Client: My binder covers a helix of the target and the strands and loops beside it, a surface that mixes hydrophobic and charged side chains. The target is a bacterial polymerase beta nucleotidyltransferase domain-containing protein.

Its sequence is: MAKTTLSQGELKKIINDVVHDLEAHKIKVDKVILYGSYAHGNPKEFSDVDIAVVSPSFARQSILKIQEALAKVMSKYLSIVEPIGCSPEDFNKADKTSFLGEIKRTGKVLYAGG

The starting minibinder, 82 residues long, is: PSEAQREYERIINEAMERLEELILLLWAGEILPQVAEAIIEEMLENPEIQESYANLPEDRKIAFRLMVAAAKFEAAFHRHNQ

Co-folded model of the target and the binder:
Amino acid sequence: MAKTTLSQGELKKIINDVVHDLEAHKIKVDKVILYGSYAHGNPKEFSDVDIAVVSPSFARQSILKIQEALAKVMSKYLSIVEPIGCSPEDFNKADKTSFLGEIKRTGKVLYAGG
Amino acid sequence: PSEAQREYERIINEAMERLEELILLLWAGEILPQVAEAIIEEMLENPEIQESYANLPEDRKIAFRLMVAAAKFEAAFHRHNQ
Repeated sequence: MAKTTLSQGELKKIINDVVHDLEAHKIKVDKVILYGSYAHGNPKEFSDVDIAVVSPSFARQSILKIQEALAKVMSKYLSIVEPIGCSPEDFNKADKTSFLGEIKRTGKVLYAGG
Repeated sequence: PSEAQREYERIINEAMERLEELILLLWAGEILPQVAEAIIEEMLENPEIQESYANLPEDRKIAFRLMVAAAKFEAAFHRHNQ
């Protein structure tokens, strides 16, 4: 890609495509939260777009199982997007001092379902 | 699958389980973030890990990379907030 960063419009289009593919594979998406350098407005050249995928489909699943599920669906996006996943329960109850708590406090919602 | 392919998968599965354990230890405050970072780096430089990764199906390669990324983000976050 000649341009090293993505505009907010480009990000939202990519995220909508990601959500569509996740839901086509039975992963219901409650929210997608942007974090990291893109959320802070200072992405470096070739920075990945860091996102958290909040999904009830991840309830009661281990971190490993969640990342394996994301790997199966998101392979075509991984040159651009770097995902982590969590359940809505874990996201909602995340302590302010935790990584998920930081994402909840400082992240930017790119998608919210229903 | 061949005996070699099963061994490659076993090695990477054990590495991913260790990455998960590092994340849990970081959440519990039971490992220094710098130590977790060093363990991750040593794992990625291990020739046995590298060979096993190179021989995996694409979806398993991606799963490993996502686990590495998750562990690195957690360690970096906890290092910043020490």

Consultant: The binder meets that surface with helices 1 and 4. Every structure here, like every gain, loss or tie, is computed rather than measured. Each step is compared with the parent, the best design so far.

Client: Take F77N. On helix 4, F77 rests against the target's T97, S98, F99 and E102.

Consultant: It is predicted to weaken binding greatly, and the variant has no reliable placement on the target. A small polar amide probably cannot replace the ring's broad packing surface.

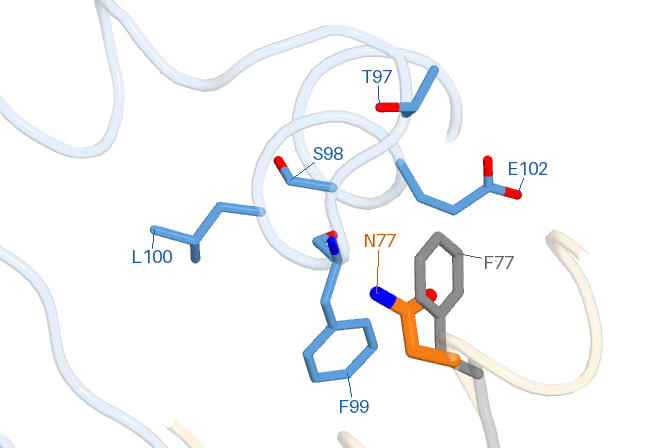
F77N laid onto the parent's pose near target T97, S98, F99 and E102, with the old side chain gray, the new one orange and target residues blue. Here and below, any dashes link polar atoms that lie close in one sampled model; the discussion ignores those that don't recur across predictions.

Client: What about L24M on helix 1, where the leucine only grazes target I63?

Consultant: It ranks worse. Methionine makes no consistent contact with the target, though losing so light a touch hardly explains the drop.

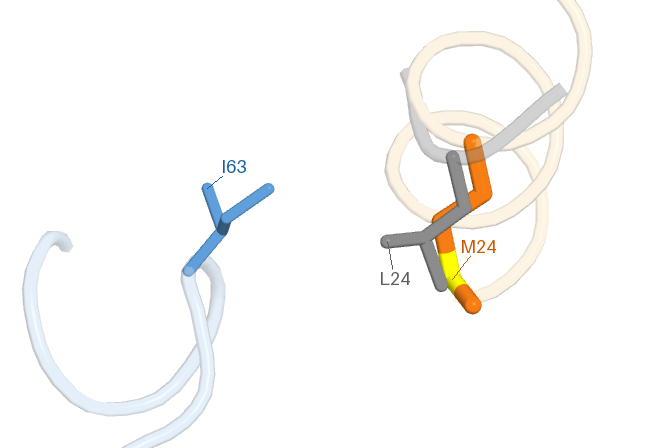
L24M beside target I63.

Client: And E20I/E74H? E20, on helix 1, hydrogen-bonds to the backbone of target I63 and L64 and leans on I63. E74, on helix 4, lies against target F99.

Consultant: This variant is far less likely to bind, by the model, and its position is uncertain. Isoleucine's side chain cannot make those hydrogen bonds, but either edit could be responsible.

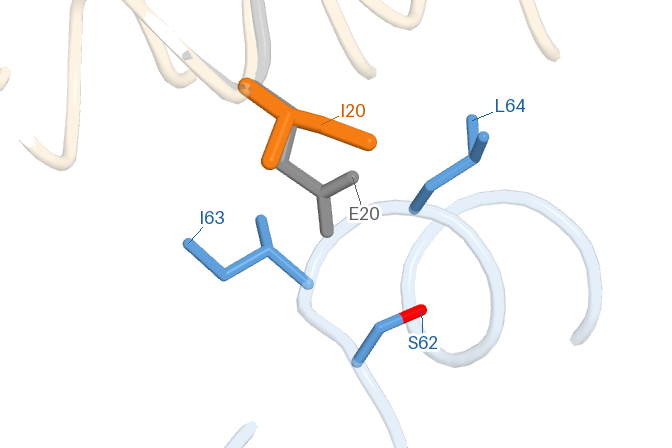
E20I laid onto the parent's pose near target S62, I63 and L64.

Client: Suppose that backbone-bonding glutamate changes alone, as E20Y?

Consultant: That ranks far worse, with no dependable bound arrangement. Target I63 and L64 begin a helix, where exposed backbone NH groups suit a carboxylate. Tyrosine probably cannot cap them in the same way.

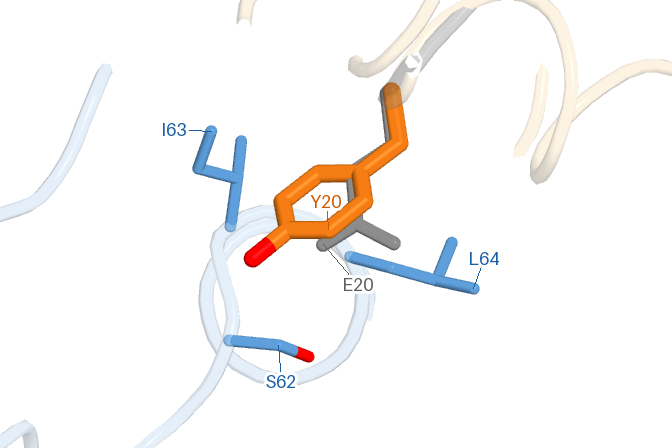
E20Y overlaid on the parent's pose beside target S62, I63 and L64.

Client: How about E20F, at the same helix end?

Consultant: It is predicted to be very harmful, and no clear docking emerges. Phenylalanine offers bulk but no oxygen to accept those hydrogen bonds, which fits the capping explanation.

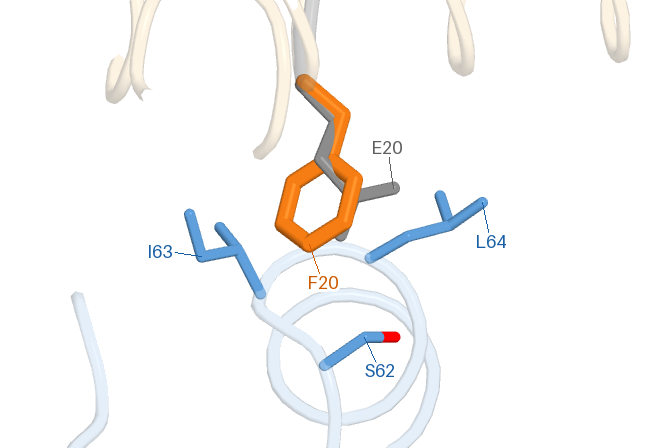
E20F overlaid on the parent's pose beside target S62, I63 and L64.

Client: What does F73K do? This helix 4 ring sits against the target's Y35, D50 and F99.

Consultant: It is predicted to strengthen binding greatly, and the variant becomes the parent. Lysine keeps all three contacts and adds salt bridges to target D50 and E82. Its hydrocarbon stem seems to stand in for the ring, while its positive tip pairs with acids that phenylalanine cannot satisfy.

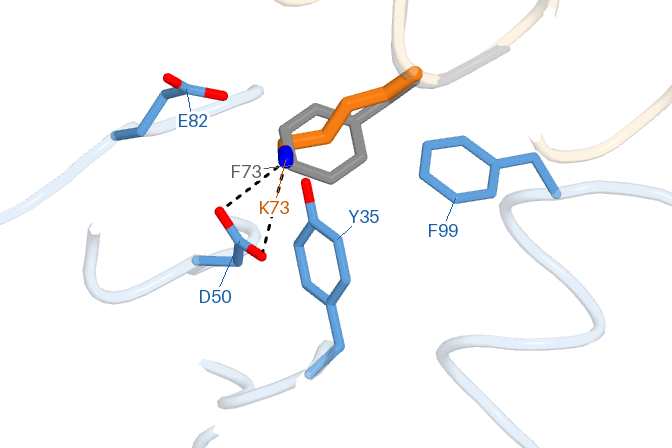
F73K among target Y35, D50, E82 and F99.

Client: Consider M16L/A38D. M16, on helix 1, touches target L64, while A38, on helix 2, has no stable target contact.

Consultant: The pair ranks about the same, so the parent stays. Leucine still meets target L64, and D38 finds no partner. Either hydrophobic side chain appears adequate at position 16.

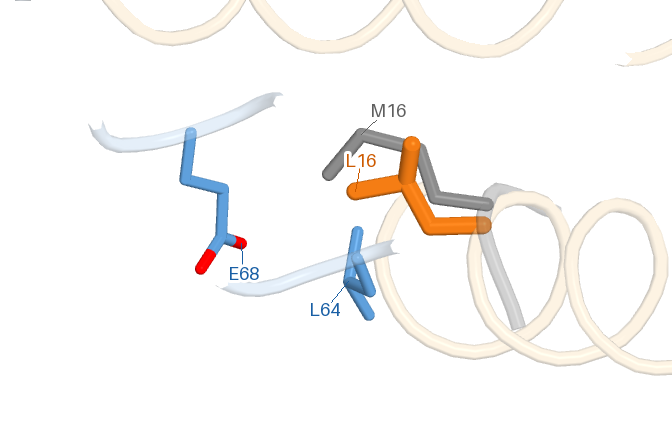
M16L near target L64 and E68.

Client: And L66M/M67S, on helix 4? L66 nestles among target Q67, L70, A71 and P83, with a backbone hydrogen bond to Q67. The binder's M67 covers target I63, L64 and Q67.

Consultant: That is far inferior by the score. M66 keeps the packing but loses the hydrogen bond, S67 only brushes target Q67, and binder A63 parts from target E68. Shrinking position 67 probably leaves a gap over the hydrophobic patch, although this step cannot separate the edits.

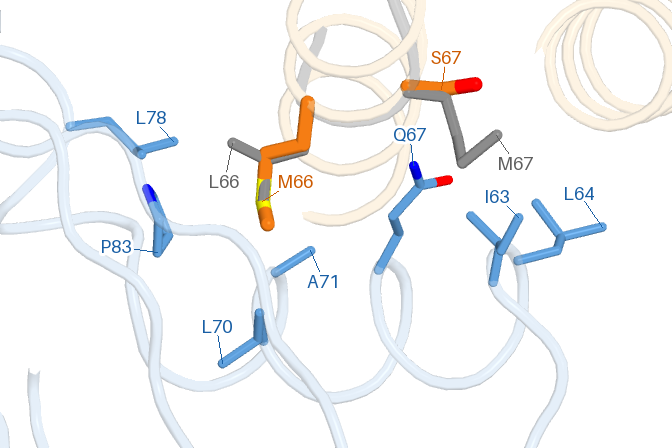
L66M/M67S against target I63, L64, Q67, L70, A71 and P83.

Client: What of E20T? In this parent, E20 both touches target I63 and L64 and bonds to their backbone.

Consultant: It is predicted to weaken binding. Threonine still touches target I63, but both hydrogen bonds disappear. It is probably too short to cap the helix, and it lacks the charge.

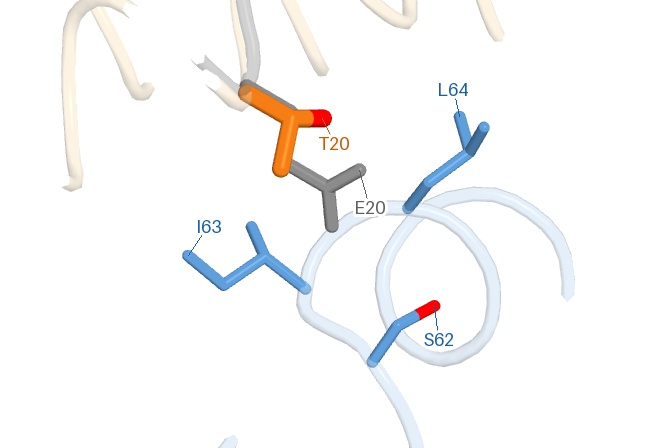
E20T beside target S62, I63 and L64.

Client: How does I62G/H80R fare? Both are on helix 4, where I62 contacts target A71, S75 and L78, and H80 has no regular partner.

Consultant: It ranks better and becomes the parent, keeping K73. R80 forms a salt bridge with target E102, while G62 just skims target A71 and L78. Binder R60 gains packing against target E68, and binder L66 against target L78. The new charge pair may help, or less bulk may let the helix settle; neither edit is isolated here.

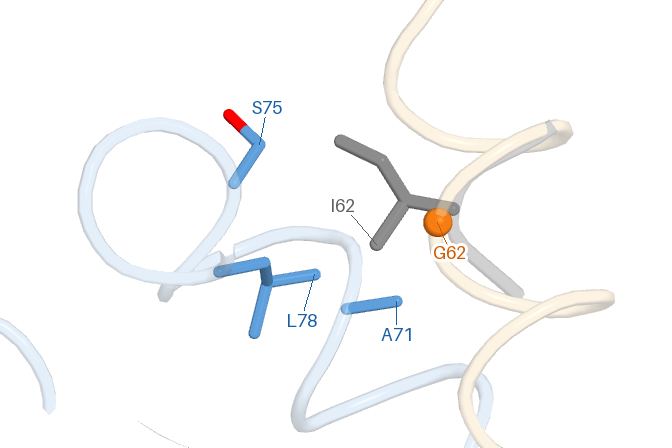
I62G near target A71, S75 and L78.

Client: Then R60Y/E74L? On helix 4, R60 lies along target E68 and forms a salt bridge with it, and E74 touches target F99.

Consultant: Together they are predicted to be harmful. Y60 has no lasting target contact, while L74 still meets target F99. Binder E20 gains a hydrogen bond to target S62, but binder W27 and F77 lose target I63 and T97, respectively. The missing salt bridge is a plausible cause, though E74L may contribute.

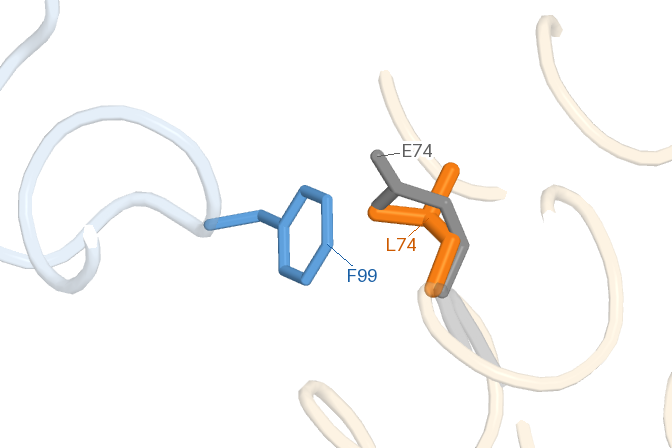
E74L beside target F99.

Client: What happens with F77D, replacing the ring that spans target T97, S98, F99 and E102?

Consultant: It is less likely to bind, by the model. Aspartate keeps only target F99, adding a hydrogen bond to its backbone, and binder N81 bonds to the backbone of target T97. Binder E20, R60 and K73 each lose some packing. As with asparagine, a small polar group seems a poor exchange for the ring.

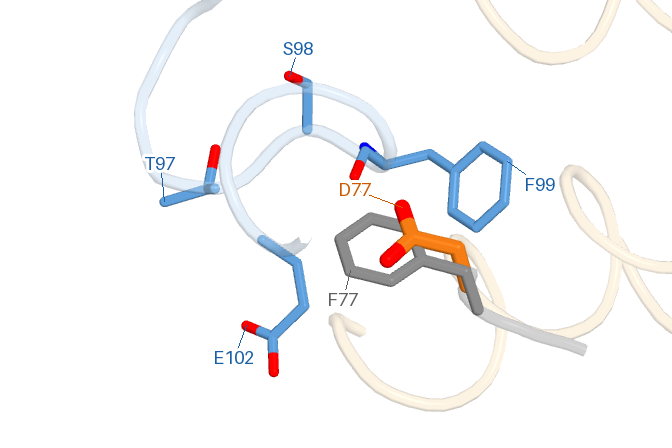
F77D among target T97, S98, F99 and E102.

Client: And D59I? This helix 4 aspartate only grazes target A71 and K72.

Consultant: It is predicted to be harmless but no real help, so it is not kept. Isoleucine rests against target K72, while binder R60 loses its packing with target E68. This peripheral position probably contributes little.

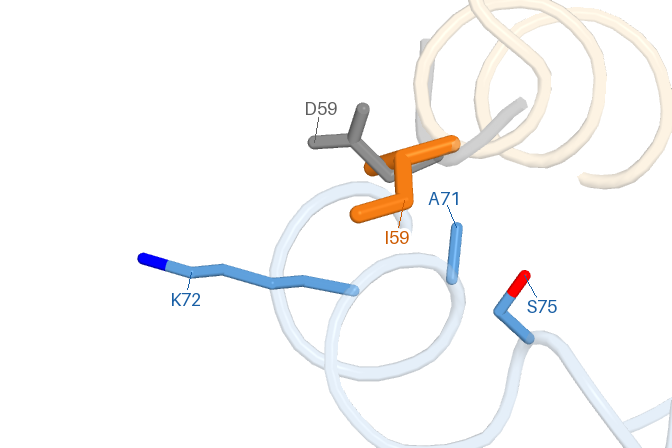
D59I near target A71, K72 and S75.

Client: Take S52A/A69S. S52, on helix 3, makes no consistent target contact, and A69, on helix 4, touches target E82.

Consultant: Predicted binding hardly changes, and the parent stands. A52 remains unengaged, S69 hydrogen-bonds to target E82, and binder R60 again loses its packing. The new bond may only repay the cost of taking a hydroxyl out of water.

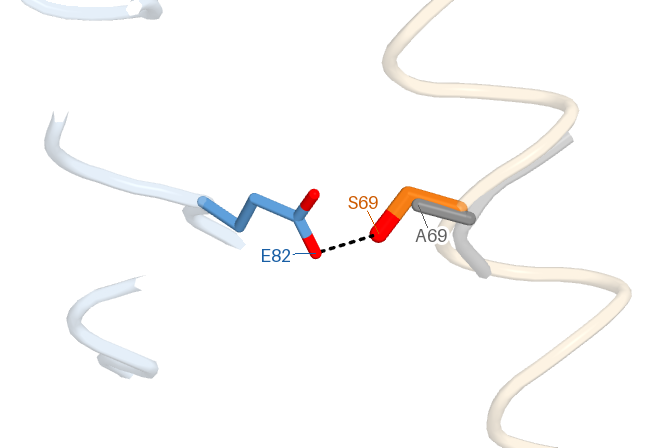
A69S beside target E82.

Client: What about D59L/R80Q? D59 brushes target A71 and K72, and R80 pairs with target E102.

Consultant: It ranks about level and is not carried forward. L59 lightly touches target A71, K72 and S75, and Q80 loses the salt bridge. Binder L24 gains contact with target I63, while binder R60 loses its packing. The bridge to target E102 may be dispensable, unless D59L compensates.

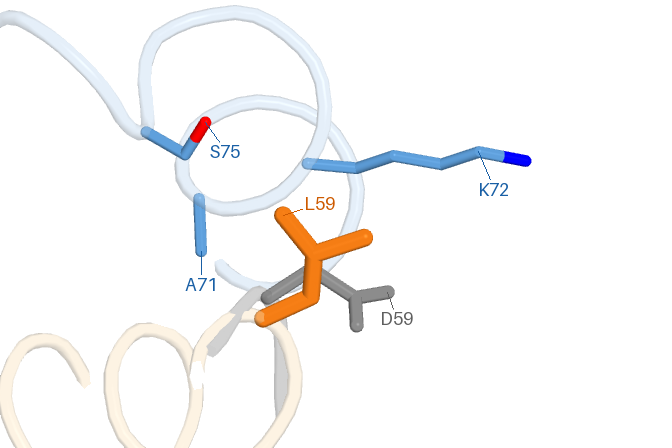
D59L near target A71, K72 and S75.

Client: And A70V, where the helix 4 alanine scarcely reaches target Q67 and I84?

Consultant: By the score it is roughly equal, so the parent remains. Valine sits against target I84, but binder E20 and R60 lose packing with target I63 and E68, respectively. The gain and losses may cancel.

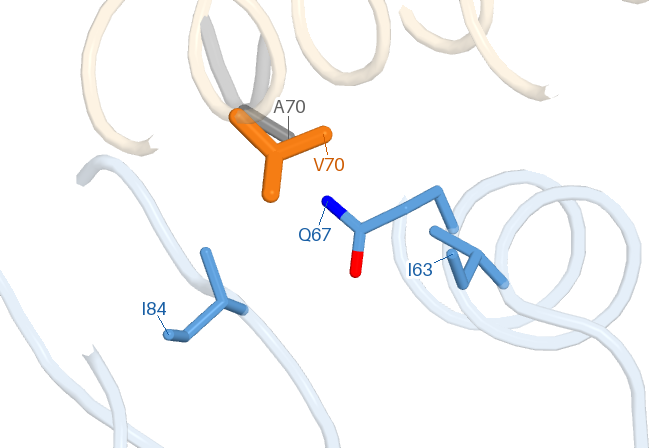
A70V among target I63, Q67 and I84.

Client: Which design is best overall?

Consultant: The one carrying I62G/F73K/H80R, which ranks far better than the start and has a confidently predicted interface.

Its sequence is: PSEAQREYERIINEAMERLEELILLLWAGEILPQVAEAIIEEMLENPEIQESYANLPEDRKGAFRLMVAAAKKEAAFHRRNQ

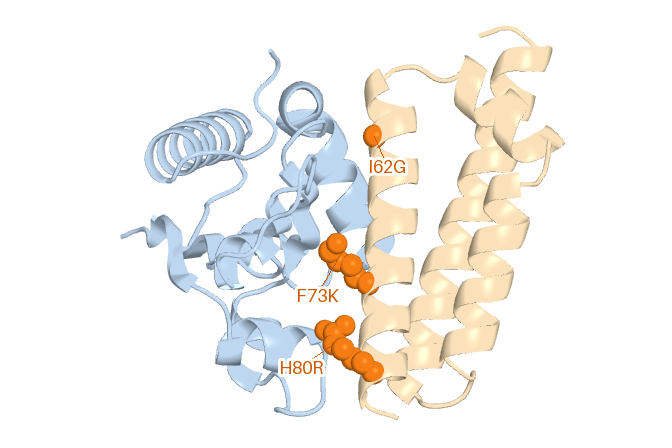
The whole final complex, with the target pale blue, the binder pale orange and the edits I62G/F73K/H80R as orange spheres.

Client: So what does this target want from a binder?

Consultant: The predictions favor three side chains most clearly: glutamate at binder position 20 for the backbone of target I63 and L64, lysine at 73 between target D50 and E82, and a large ring at 77 against target F99. Around them, binder M16, I23, W27, L66 and M67 supply hydrophobic cover for the target helix. Paired edits give less certain support for keeping binder R60, L66 and M67, and for combining G62 with R80.

Binder positions 16, 59, 69 and 70 tolerate the replacements tried, though extra contacts there bring no predicted gain. The predictions argue against hydrophobic, aromatic or short neutral residues at 20, small polar ones at 77 and, more tentatively, shrinking 67 or removing the charge at 60.